The problem this site poses is one of mixed chemistry. The surface is mostly helical, and greasy side chains lie close to charged ones, both positive and negative. A binder has to cover the greasy patches without stranding the charges, and has to find partners for the charges without giving up close packing.

The target is holo-[acyl-carrier-protein] synthase from Actinomycetota, an enzyme that attaches the phosphopantetheine arm to acyl carrier protein. The binder is a nanobody, numbered here sequentially along its chain. Nothing below was measured in a laboratory: the structures and the binding effects are all computational predictions.

Target sequence: MNIFNIGTDLIEVKRIKRIVEKYPAFLKKIYTETEINYCIRKNRVLYECFASRFAAKEAVAKSLGQGIGKNIFFKEINIGNDKDGKPVVSLSGRTLSYAKIHKIKDIILTISSTRSYCVAFATALSE
Starting binder, the first template: QVKLQQSGGGLVQPGGSLRLSCAASESVTIIQSAGWYRQAPGNQRELVATITIGGKTKYADSVKGRFTISRDNAKNTVYLQMNNLEPGDTAVYYCNLKALGRDDDYRSYWGQGTQVTVSS

Predicted starting complex, target first:
Amino acid sequence: MNIFNIGTDLIEVKRIKRIVEKYPAFLKKIYTETEINYCIRKNRVLYECFASRFAAKEAVAKSLGQGIGKNIFFKEINIGNDKDGKPVVSLSGRTLSYAKIHKIKDIILTISSTRSYCVAFATALSE
Amino acid sequence: QVKLQQSGGGLVQPGGSLRLSCAASESVTIIQSAGWYRQAPGNQRELVATITIGGKTKYADSVKGRFTISRDNAKNTVYLQMNNLEPGDTAVYYCNLKALGRDDDYRSYWGQGTQVTVSS
């Protein structure tokens, strides 16, 4: 397999906090229902949970060569966790179709954070 | 349709404790913020406590240190723990939720009210 592209994103947790508190519909516009249910249950650290997923979605979109835009959408990128807590990416809709056109076989994701910042790195792999 | 069900009120002696609950139906998807209000006979409804989606709280001065608002997002439920109750706390208590339903309508919802009576 070949490296198709790499993406990274860094975000301040307080930026996500301000947006969530100011715009009631933000969560439903950006996150999947699975992500919302997971992060809402984090209570005191829910903003860190949402910020890390925001950074991850941006990094994944960039690793697909384009970023969030005409072919790649926030809600079509789901950031979950495997049994070991490792972040895993699943794609749907038009974003999945775009990845298939470019023969993307896998997307590897890692996330690191502090109380104040989240950074994500994603690598899209093709045949 | 959004439905709120309050519970937990009643009669208590001064110094006692009560826990109020306000449960929202499954049609509520996100509670953006919540609050407890109270109204004694002959008075206007007053704010007691609020809590944001992130858990930040604010309290009326008359209840600080005695009352605690909390939320359980998994159960769509908001609570008011009332300790060291005084006769002046006697009122009907109402919960208020500012929330999104399944149709993404952002609305303010009120519970039916729960009587709290602190006997002197």
């Amino acid at each position: 397999m070949n490296i198709f592209n790499i993406g990274t994103d860094l975000i301040e947790v307080k930026r996500i906090k301000r947006i969530v508190e100011k715009y009631p519909a933000f969560l439903k516009k950006i996150y999947t229902e699975t992500e919302i249910n997971y992060c809402i249950r984090k209570n005191r650290v829910l903003y860190e949970c949402f910020a890390s997923r925001f950074a991850a979605k941006e990094a994944v979109a960039k690793s697909l060569g384009q970023g969030i835009g005409k072919n790649i959408f926030f809600k079509e990128i789901n950031i979950g966790n495997d049994k070991d807590g490792k972040p895993v990416v699943s794609l749907s809709g038009r974003t999945l179709s775009y990845a298939k056109i470019h023969k993307i076989k896998d997307i590897i994701l890692t996330i690191s954070s502090t109380r104040s910042y989240c950074v994500a790195f994603a690598t899209a792999l093709s045949e | 349709q959004v439905k709120l069900q309050q519970s937990g009120g009643g009669l208590v002696q001064p110094g006692g404790s009560l826990r109020l609950s306000c449960a929202a139906s499954e049609s509520v998807t996100i509670i953006q913020s919540a609050g407890w209000y109270r109204q004694a006979p002959g008075n206007q409804r007053e704010l007691v406590a609020t809590i944001t989606i992130g858990g930040k709280t604010k309290y009326a001065d008359s209840v600080k240190g005695r009352f605690t608002i909390s939320r359980d997002n998994a159960k769509n439920t908001v609570y008011l723990q009332m300790n060291n109750l005084e006769p002046g706390d006697t009122a009907v208590y109402y919960c208020n939720l500012k929330a999104l339903g399944r149709d993404d309508d952002y609305r303010s919802y009120w519970g039916q009210g729960t009587q709290v009576t602190v006997s002197s």

In the starting model, the binder's first loop (CDR1) meets target residues Val20, Pro24, Leu27 and Lys28. Its second loop (CDR2) meets Val20, Ile40 and Tyr47, and its third (CDR3) meets Pro24 and Lys28. Framework residues Asn73 and Ala74 touch Ile40 and Arg41.

Q: What does I30L + I53W do? Ile30 is in CDR1 and becomes a greasy residue of a different shape; Ile53 is in CDR2 and becomes a much larger aromatic one.

A: The pair is computed to be strongly unfavorable, so the template stays. Ile30 packs against target Leu27 and Lys28, and Ile53 against Val20 and Ile40. Neither replacement settles into a reliable position in the model. The bulk of Trp may be hard to fit at 53, but the two substitutions are not separated here.

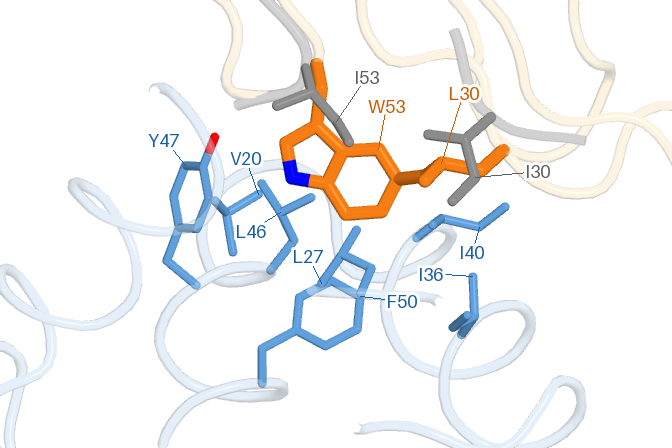
Binder substitutions I30L + I53W near target Val20, Leu27, Ile40 and Leu46, with the old side chains gray, the new ones orange and the target blue. Here and below, any dashes link polar atoms that lie close in one sampled model; some don't hold up in repeat predictions, and the text doesn't count them.

Q: What does L100E + G101L do in CDR3, where a greasy residue becomes negatively charged and its neighbor, a glycine, gains a greasy side chain?

A: The predicted effect is negative, and the template is unchanged. Leu100 lightly touches target Pro24, Ala25 and Lys28, while Gly101 grazes Lys28. Neither new residue is placed with confidence. A negative Glu near a positive Lys might look promising, so the contacts do not explain the loss.

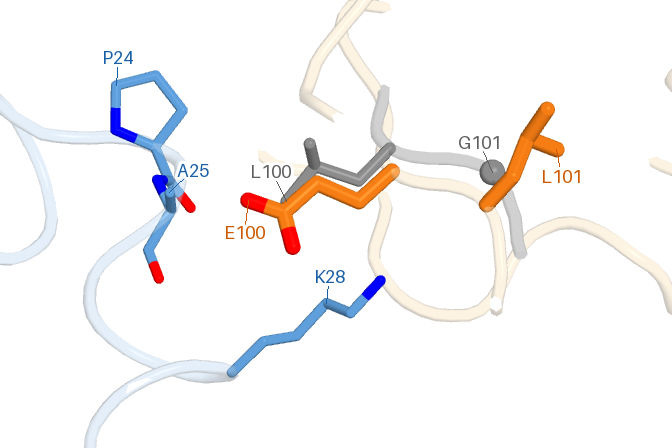
Binder substitutions L100E + G101L beside target Pro24, Ala25 and Lys28.

Q: What does T29A + L100N do? The first substitution trims a small polar residue in CDR1, and the second makes a greasy CDR3 position polar.

A: The modelled interface deteriorates, and the template stays. Thr29 hydrogen-bonds to target Lys28, whereas Ala29 only grazes it. Asn100 does pack against Lys28, and the binder's Gln32 moves its hydrogen bond from the backbone of Val20 to that of Pro24. Ala is perhaps too small to make up for what Thr29 gives, though the pair leaves the cause open.

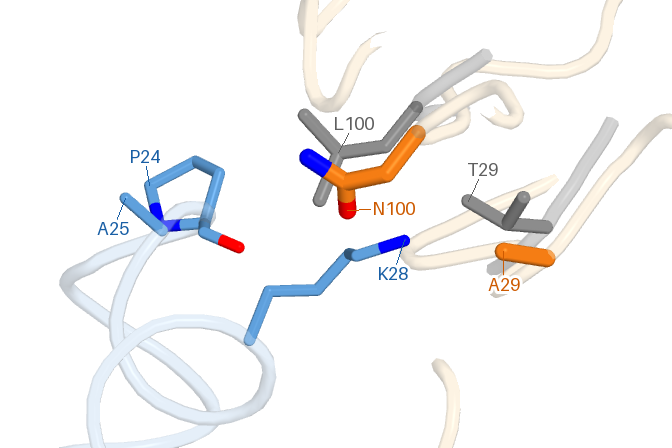
Binder substitutions T29A + L100N beside target Pro24, Ala25 and Lys28.

Q: What does Y106G do, removing an entire aromatic side chain from CDR3?

A: It is computed to be strongly unfavorable, and Tyr106 remains in the template. Tyr106 packs against target Pro24; Gly106 has no dependable placement. Since this is a single substitution, the loss belongs to it, and the likely reason is that glycine has no side chain with which to cover the proline.

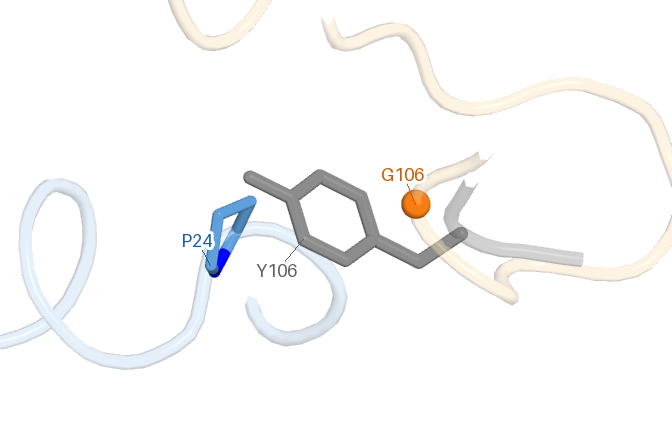
Binder substitution Y106G at target Pro24.

Q: What does I53L do in CDR2, exchanging one greasy side chain for another of the same size but different shape?

A: The predicted effect is close to nil, so the template keeps Ile53. Ile53 packs against target Val20 and Ile40, while Leu53 packs against Leu46 instead. One greasy contact probably stands in for another.

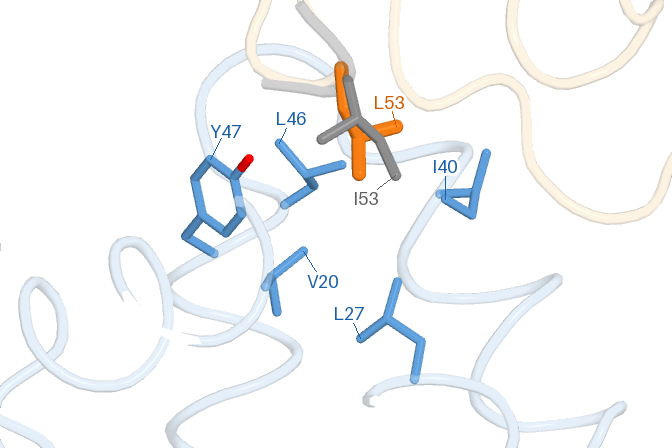
Binder substitution I53L among target Val20, Ile40, Leu46 and Tyr47.

Q: What does D104Y + Y106W do in CDR3, replacing a negative charge with an aromatic ring and one aromatic ring with a larger one?

A: The modelled interface deteriorates badly, and the template stands. Asp104 forms a salt bridge with target Lys28, and Tyr106 packs against Pro24. Neither replacement is confidently positioned. Tyr cannot supply the charge that Asp offers Lys28, which may matter, but the share of each substitution is unknown.

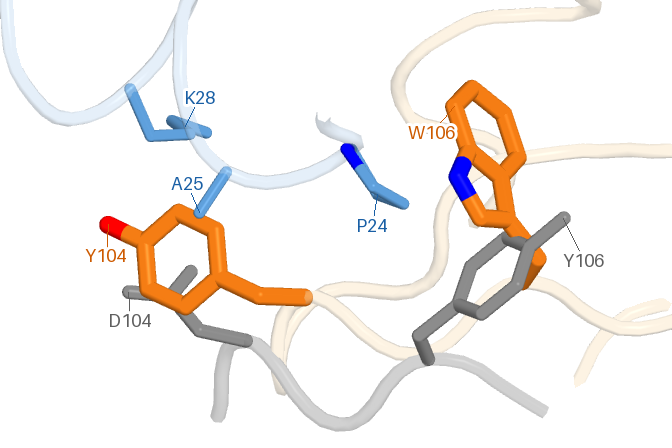
Binder substitutions D104Y + Y106W near target Pro24, Ala25 and Lys28.

Q: What does G54Q + L100I do? A CDR2 glycine gains a long polar side chain, and a CDR3 leucine becomes its isomer.

A: The pair is computed to be unfavorable, and the template does not change. The backbone of Gly54 hydrogen-bonds to target Tyr47, and Leu100 lightly touches Pro24, Ala25 and Lys28. The model is unsure where either new residue goes, so the contacts give no clear reason.

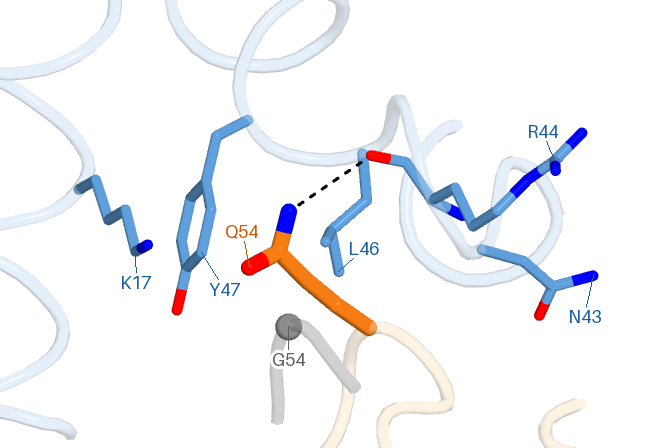
Binder substitution G54Q near target Lys17, Asn43, Leu46 and Tyr47.

Q: What does T29L do in CDR1, turning a small polar residue into a larger greasy one?

A: The predicted effect is positive, and Leu29 enters the template. Thr29's hydrogen bond to target Lys28 disappears, but Leu29 packs against Lys28, Glu33 and Ile36. Nearby, Ile30 now packs against Ile40 rather than Lys28, Ile53 loses Ile40, and the backbone of Arg102 gains a hydrogen bond to Lys28. A greasy side chain plausibly suits Ile36 better than Thr does.

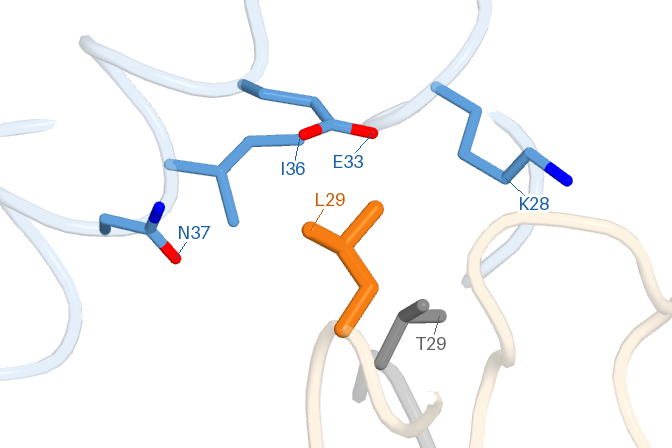
Binder substitution T29L beside target Lys28, Glu33, Ile36 and Asn37.

Q: With Leu29 in place, what does I30V + I53L do? Both are greasy-for-greasy exchanges, one in CDR1 and one in CDR2.

A: The modelled interface improves, and both substitutions join the template. Ile30 packs against target Ile40; Val30 packs against Leu27 as well. Ile53 touches Val20 and Leu46, while Leu53 keeps only Leu46. The slimmer Val may fit better between its greasy neighbors, but this variant does not show which substitution brings the gain.

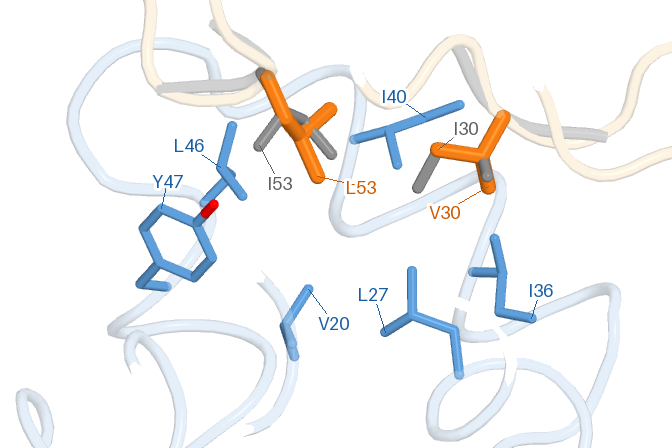
Binder substitutions I30V + I53L among target Val20, Leu27, Ile40 and Leu46.

Q: What does L100P + R102S do in CDR3, introducing a rigid proline and replacing a long positive side chain with a short neutral one?

A: This variant is computed to be strongly unfavorable, and the template is retained. Pro100 still packs against target Lys28, as Leu100 does. Arg102 has more to lose: a backbone hydrogen bond to Lys28, plus packing and a salt bridge with Glu33. Ser102 holds no lasting contact. Asp104 trades its backbone hydrogen bond to Lys28 for a salt bridge, Leu29 loses Lys28, and Val30 loses Leu27. Ser cannot answer the charge of Glu33, a likely part of the cost.

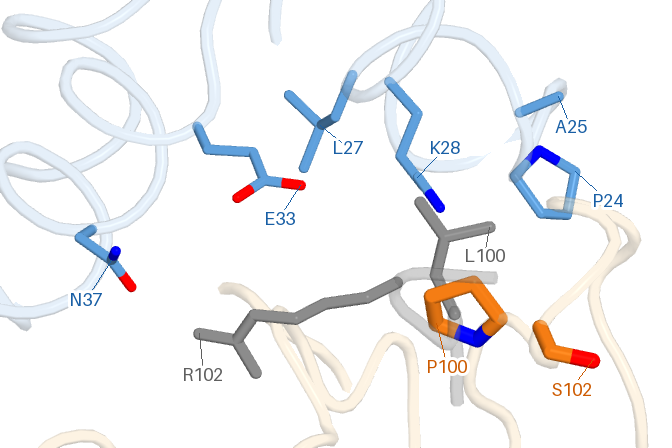
Binder substitutions L100P + R102S near target Pro24, Lys28 and Glu33.

Q: What does L29Y do in CDR1, where a greasy side chain becomes a larger aromatic one with a hydroxyl group?

A: The predicted effect is strongly negative, so Leu29 stays. Tyr29 packs against the same target residues as Leu29: Lys28, Glu33 and Ile36. The only listed loss is Arg102's packing against Glu33. That is too little to explain so large a drop.

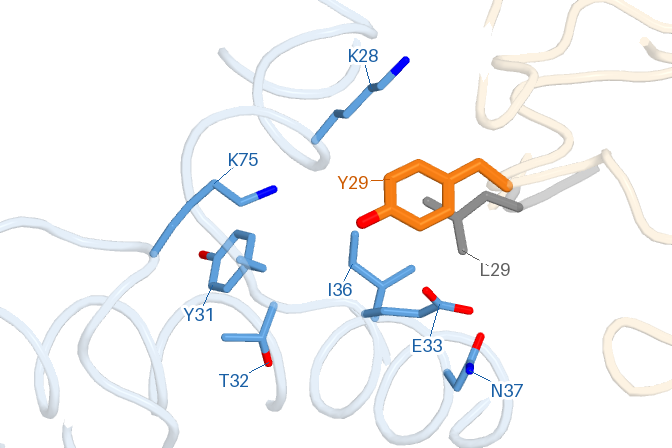
Binder substitution L29Y near target Lys28, Glu33, Ile36 and Asn37.

Q: What does Q32N do in CDR1, shortening a polar side chain while keeping its chemical group?

A: The modelled interface is practically unchanged, and the template keeps Gln32. Gln32 packs against target Pro24 and hydrogen-bonds to the backbone of Val20. Asn32 keeps the packing but not the hydrogen bond, perhaps because it is shorter. Leu100 gains contact with Ala25.

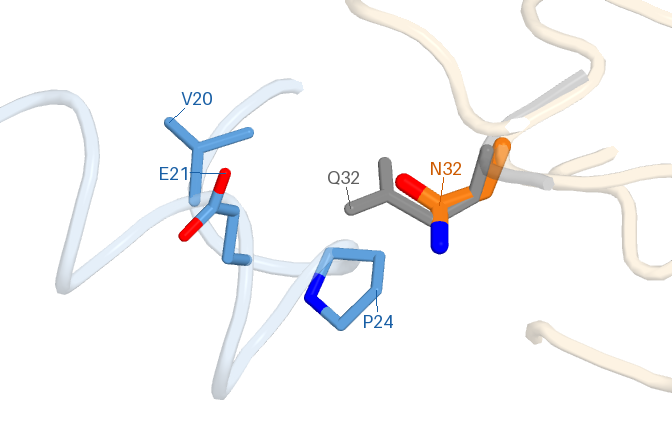
Binder substitution Q32N beside target Val20, Glu21 and Pro24.

Q: What does Q32D + G101L do, placing a negative charge in CDR1 and a greasy side chain in CDR3?

A: The predicted effect is again negligible, and the template remains as it is. Asp32 keeps packing against target Pro24 but lacks Gln32's hydrogen bond to the backbone of Val20. Leu101 preserves Gly101's backbone hydrogen bond to Lys28, a contact that need not depend on the side chain. Val30 loses Leu27.

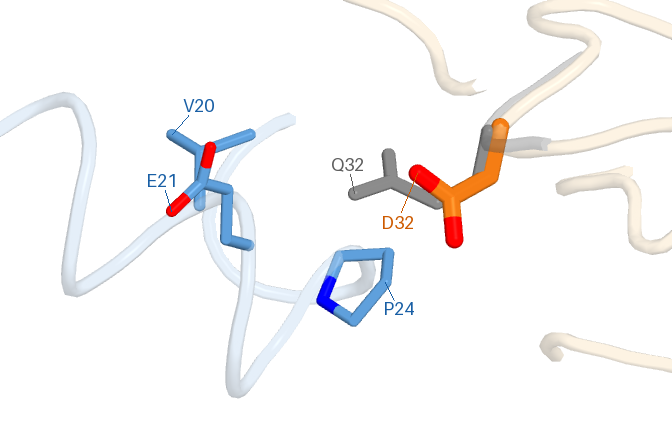
Binder substitution Q32D beside target Val20, Glu21 and Pro24.

Q: What does G54D + R102N do? CDR2 gains a negative charge, and CDR3 gives up a positive one.

A: The pair is computed to be unfavorable, and the template holds. Gly54 only grazes target Leu46 and Tyr47; Asp54 packs against both and forms a salt bridge with Lys17. Asn102 keeps the backbone hydrogen bond to Lys28 but loses Arg102's packing and salt bridge with Glu33, and Asp104 loses its backbone hydrogen bond to Lys28. Neutral Asn cannot replace the charge facing Glu33, which may outweigh the gain at 54.

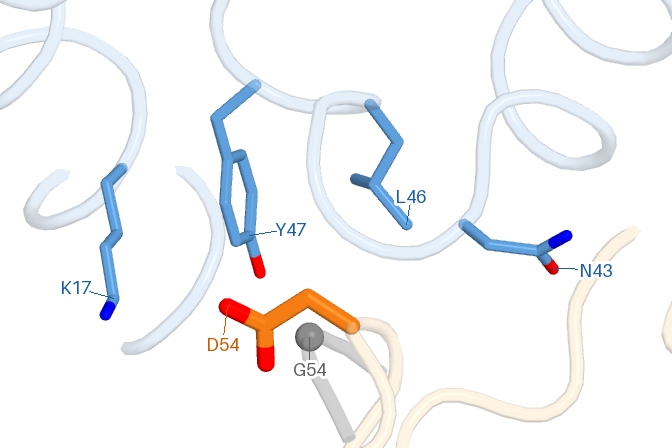
Binder substitution G54D near target Lys17, Asn43, Leu46 and Tyr47.

Q: What does L29R do in CDR1, exchanging a greasy side chain for a long, positively charged one?

A: The modelled interface deteriorates sharply, and Leu29 is kept. Leu29 packs against target Lys28, Glu33 and Ile36, whereas Arg29 has no trustworthy position. A positive charge is probably a poor match for Lys28 and greasy Ile36, even with Glu33 close by.

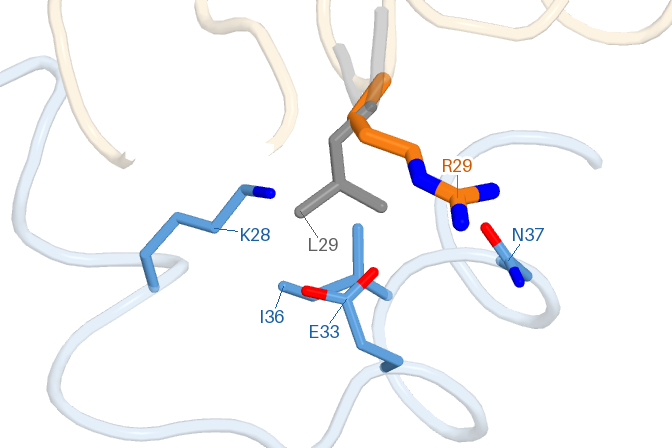
Binder substitution L29R near target Lys28, Glu33, Ile36 and Asn37.

Q: What does L53Y do in CDR2, replacing a greasy side chain with a bulkier aromatic one?

A: It is computed to be strongly unfavorable, and Leu53 stays in the template. Leu53 packs against target Leu46; Tyr53 is not placed reliably. The larger ring may simply not fit where Leu does.

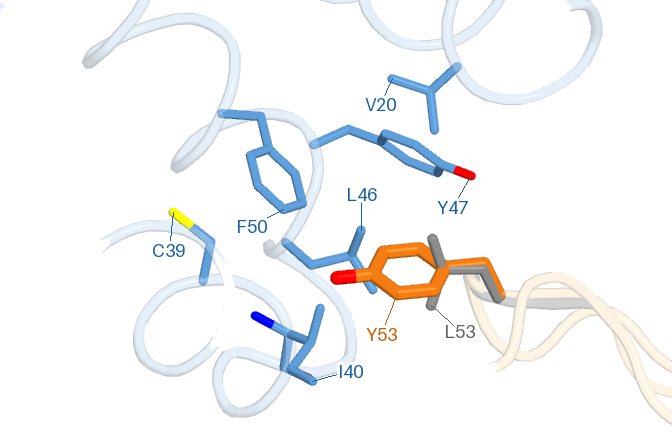
Binder substitution L53Y, laid onto the earlier design's pose, near target Val20, Ile40, Leu46 and Tyr47.

The best design overall carries T29L + I30V + I53L, and it is predicted to be far better than the starting binder. Confidence in its modelled interface is moderate.

Final binder: QVKLQQSGGGLVQPGGSLRLSCAASESVLVIQSAGWYRQAPGNQRELVATITLGGKTKYADSVKGRFTISRDNAKNTVYLQMNNLEPGDTAVYYCNLKALGRDDDYRSYWGQGTQVTVSS

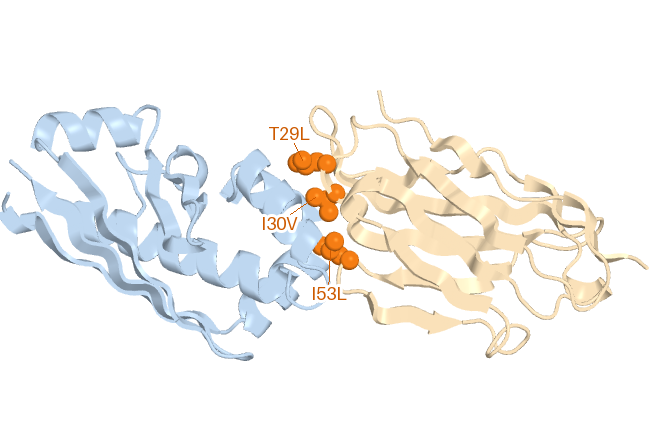
The whole complex, with the target pale blue, the binder pale orange and the side chains changed by T29L, I30V and I53L shown as orange spheres.

What does this target want from a binder? The predictions favor a medium-sized greasy side chain at binder position 29, where Leu lies against Lys28, Glu33 and Ile36. Tyr and Arg there are both strongly unfavorable, and Ala does poorly in a pair. Position 30 sits by Leu27 and Ile40 and appears to suit Val, although Val was tried only alongside I53L. Position 53 accepts Ile or Leu near Leu46; Tyr is costly, and Trp fares badly in a pair.

In CDR3, Tyr106 is worth keeping over Pro24, since its removal alone is very costly. Arg102 looks valuable opposite Glu33, and Asp104 near Lys28, but both were changed only in pairs. Leu100 is also best left alone, with the same doubt: every variant that alters it does worse, always with a second substitution present. Gly54 has no successful replacement, again only in pairs.

Position 32 is more forgiving. Asn costs almost nothing there, and neither does Asp when paired with G101L, so the hydrogen bond to Val20 seems dispensable. Framework residues Asn73 and Ala74 touch Ile40 and Arg41 but were never varied, so their importance remains open. Above all, the predictions favor matching greasy with greasy and charge with opposite charge, and avoiding bulky rings at 29 and 53.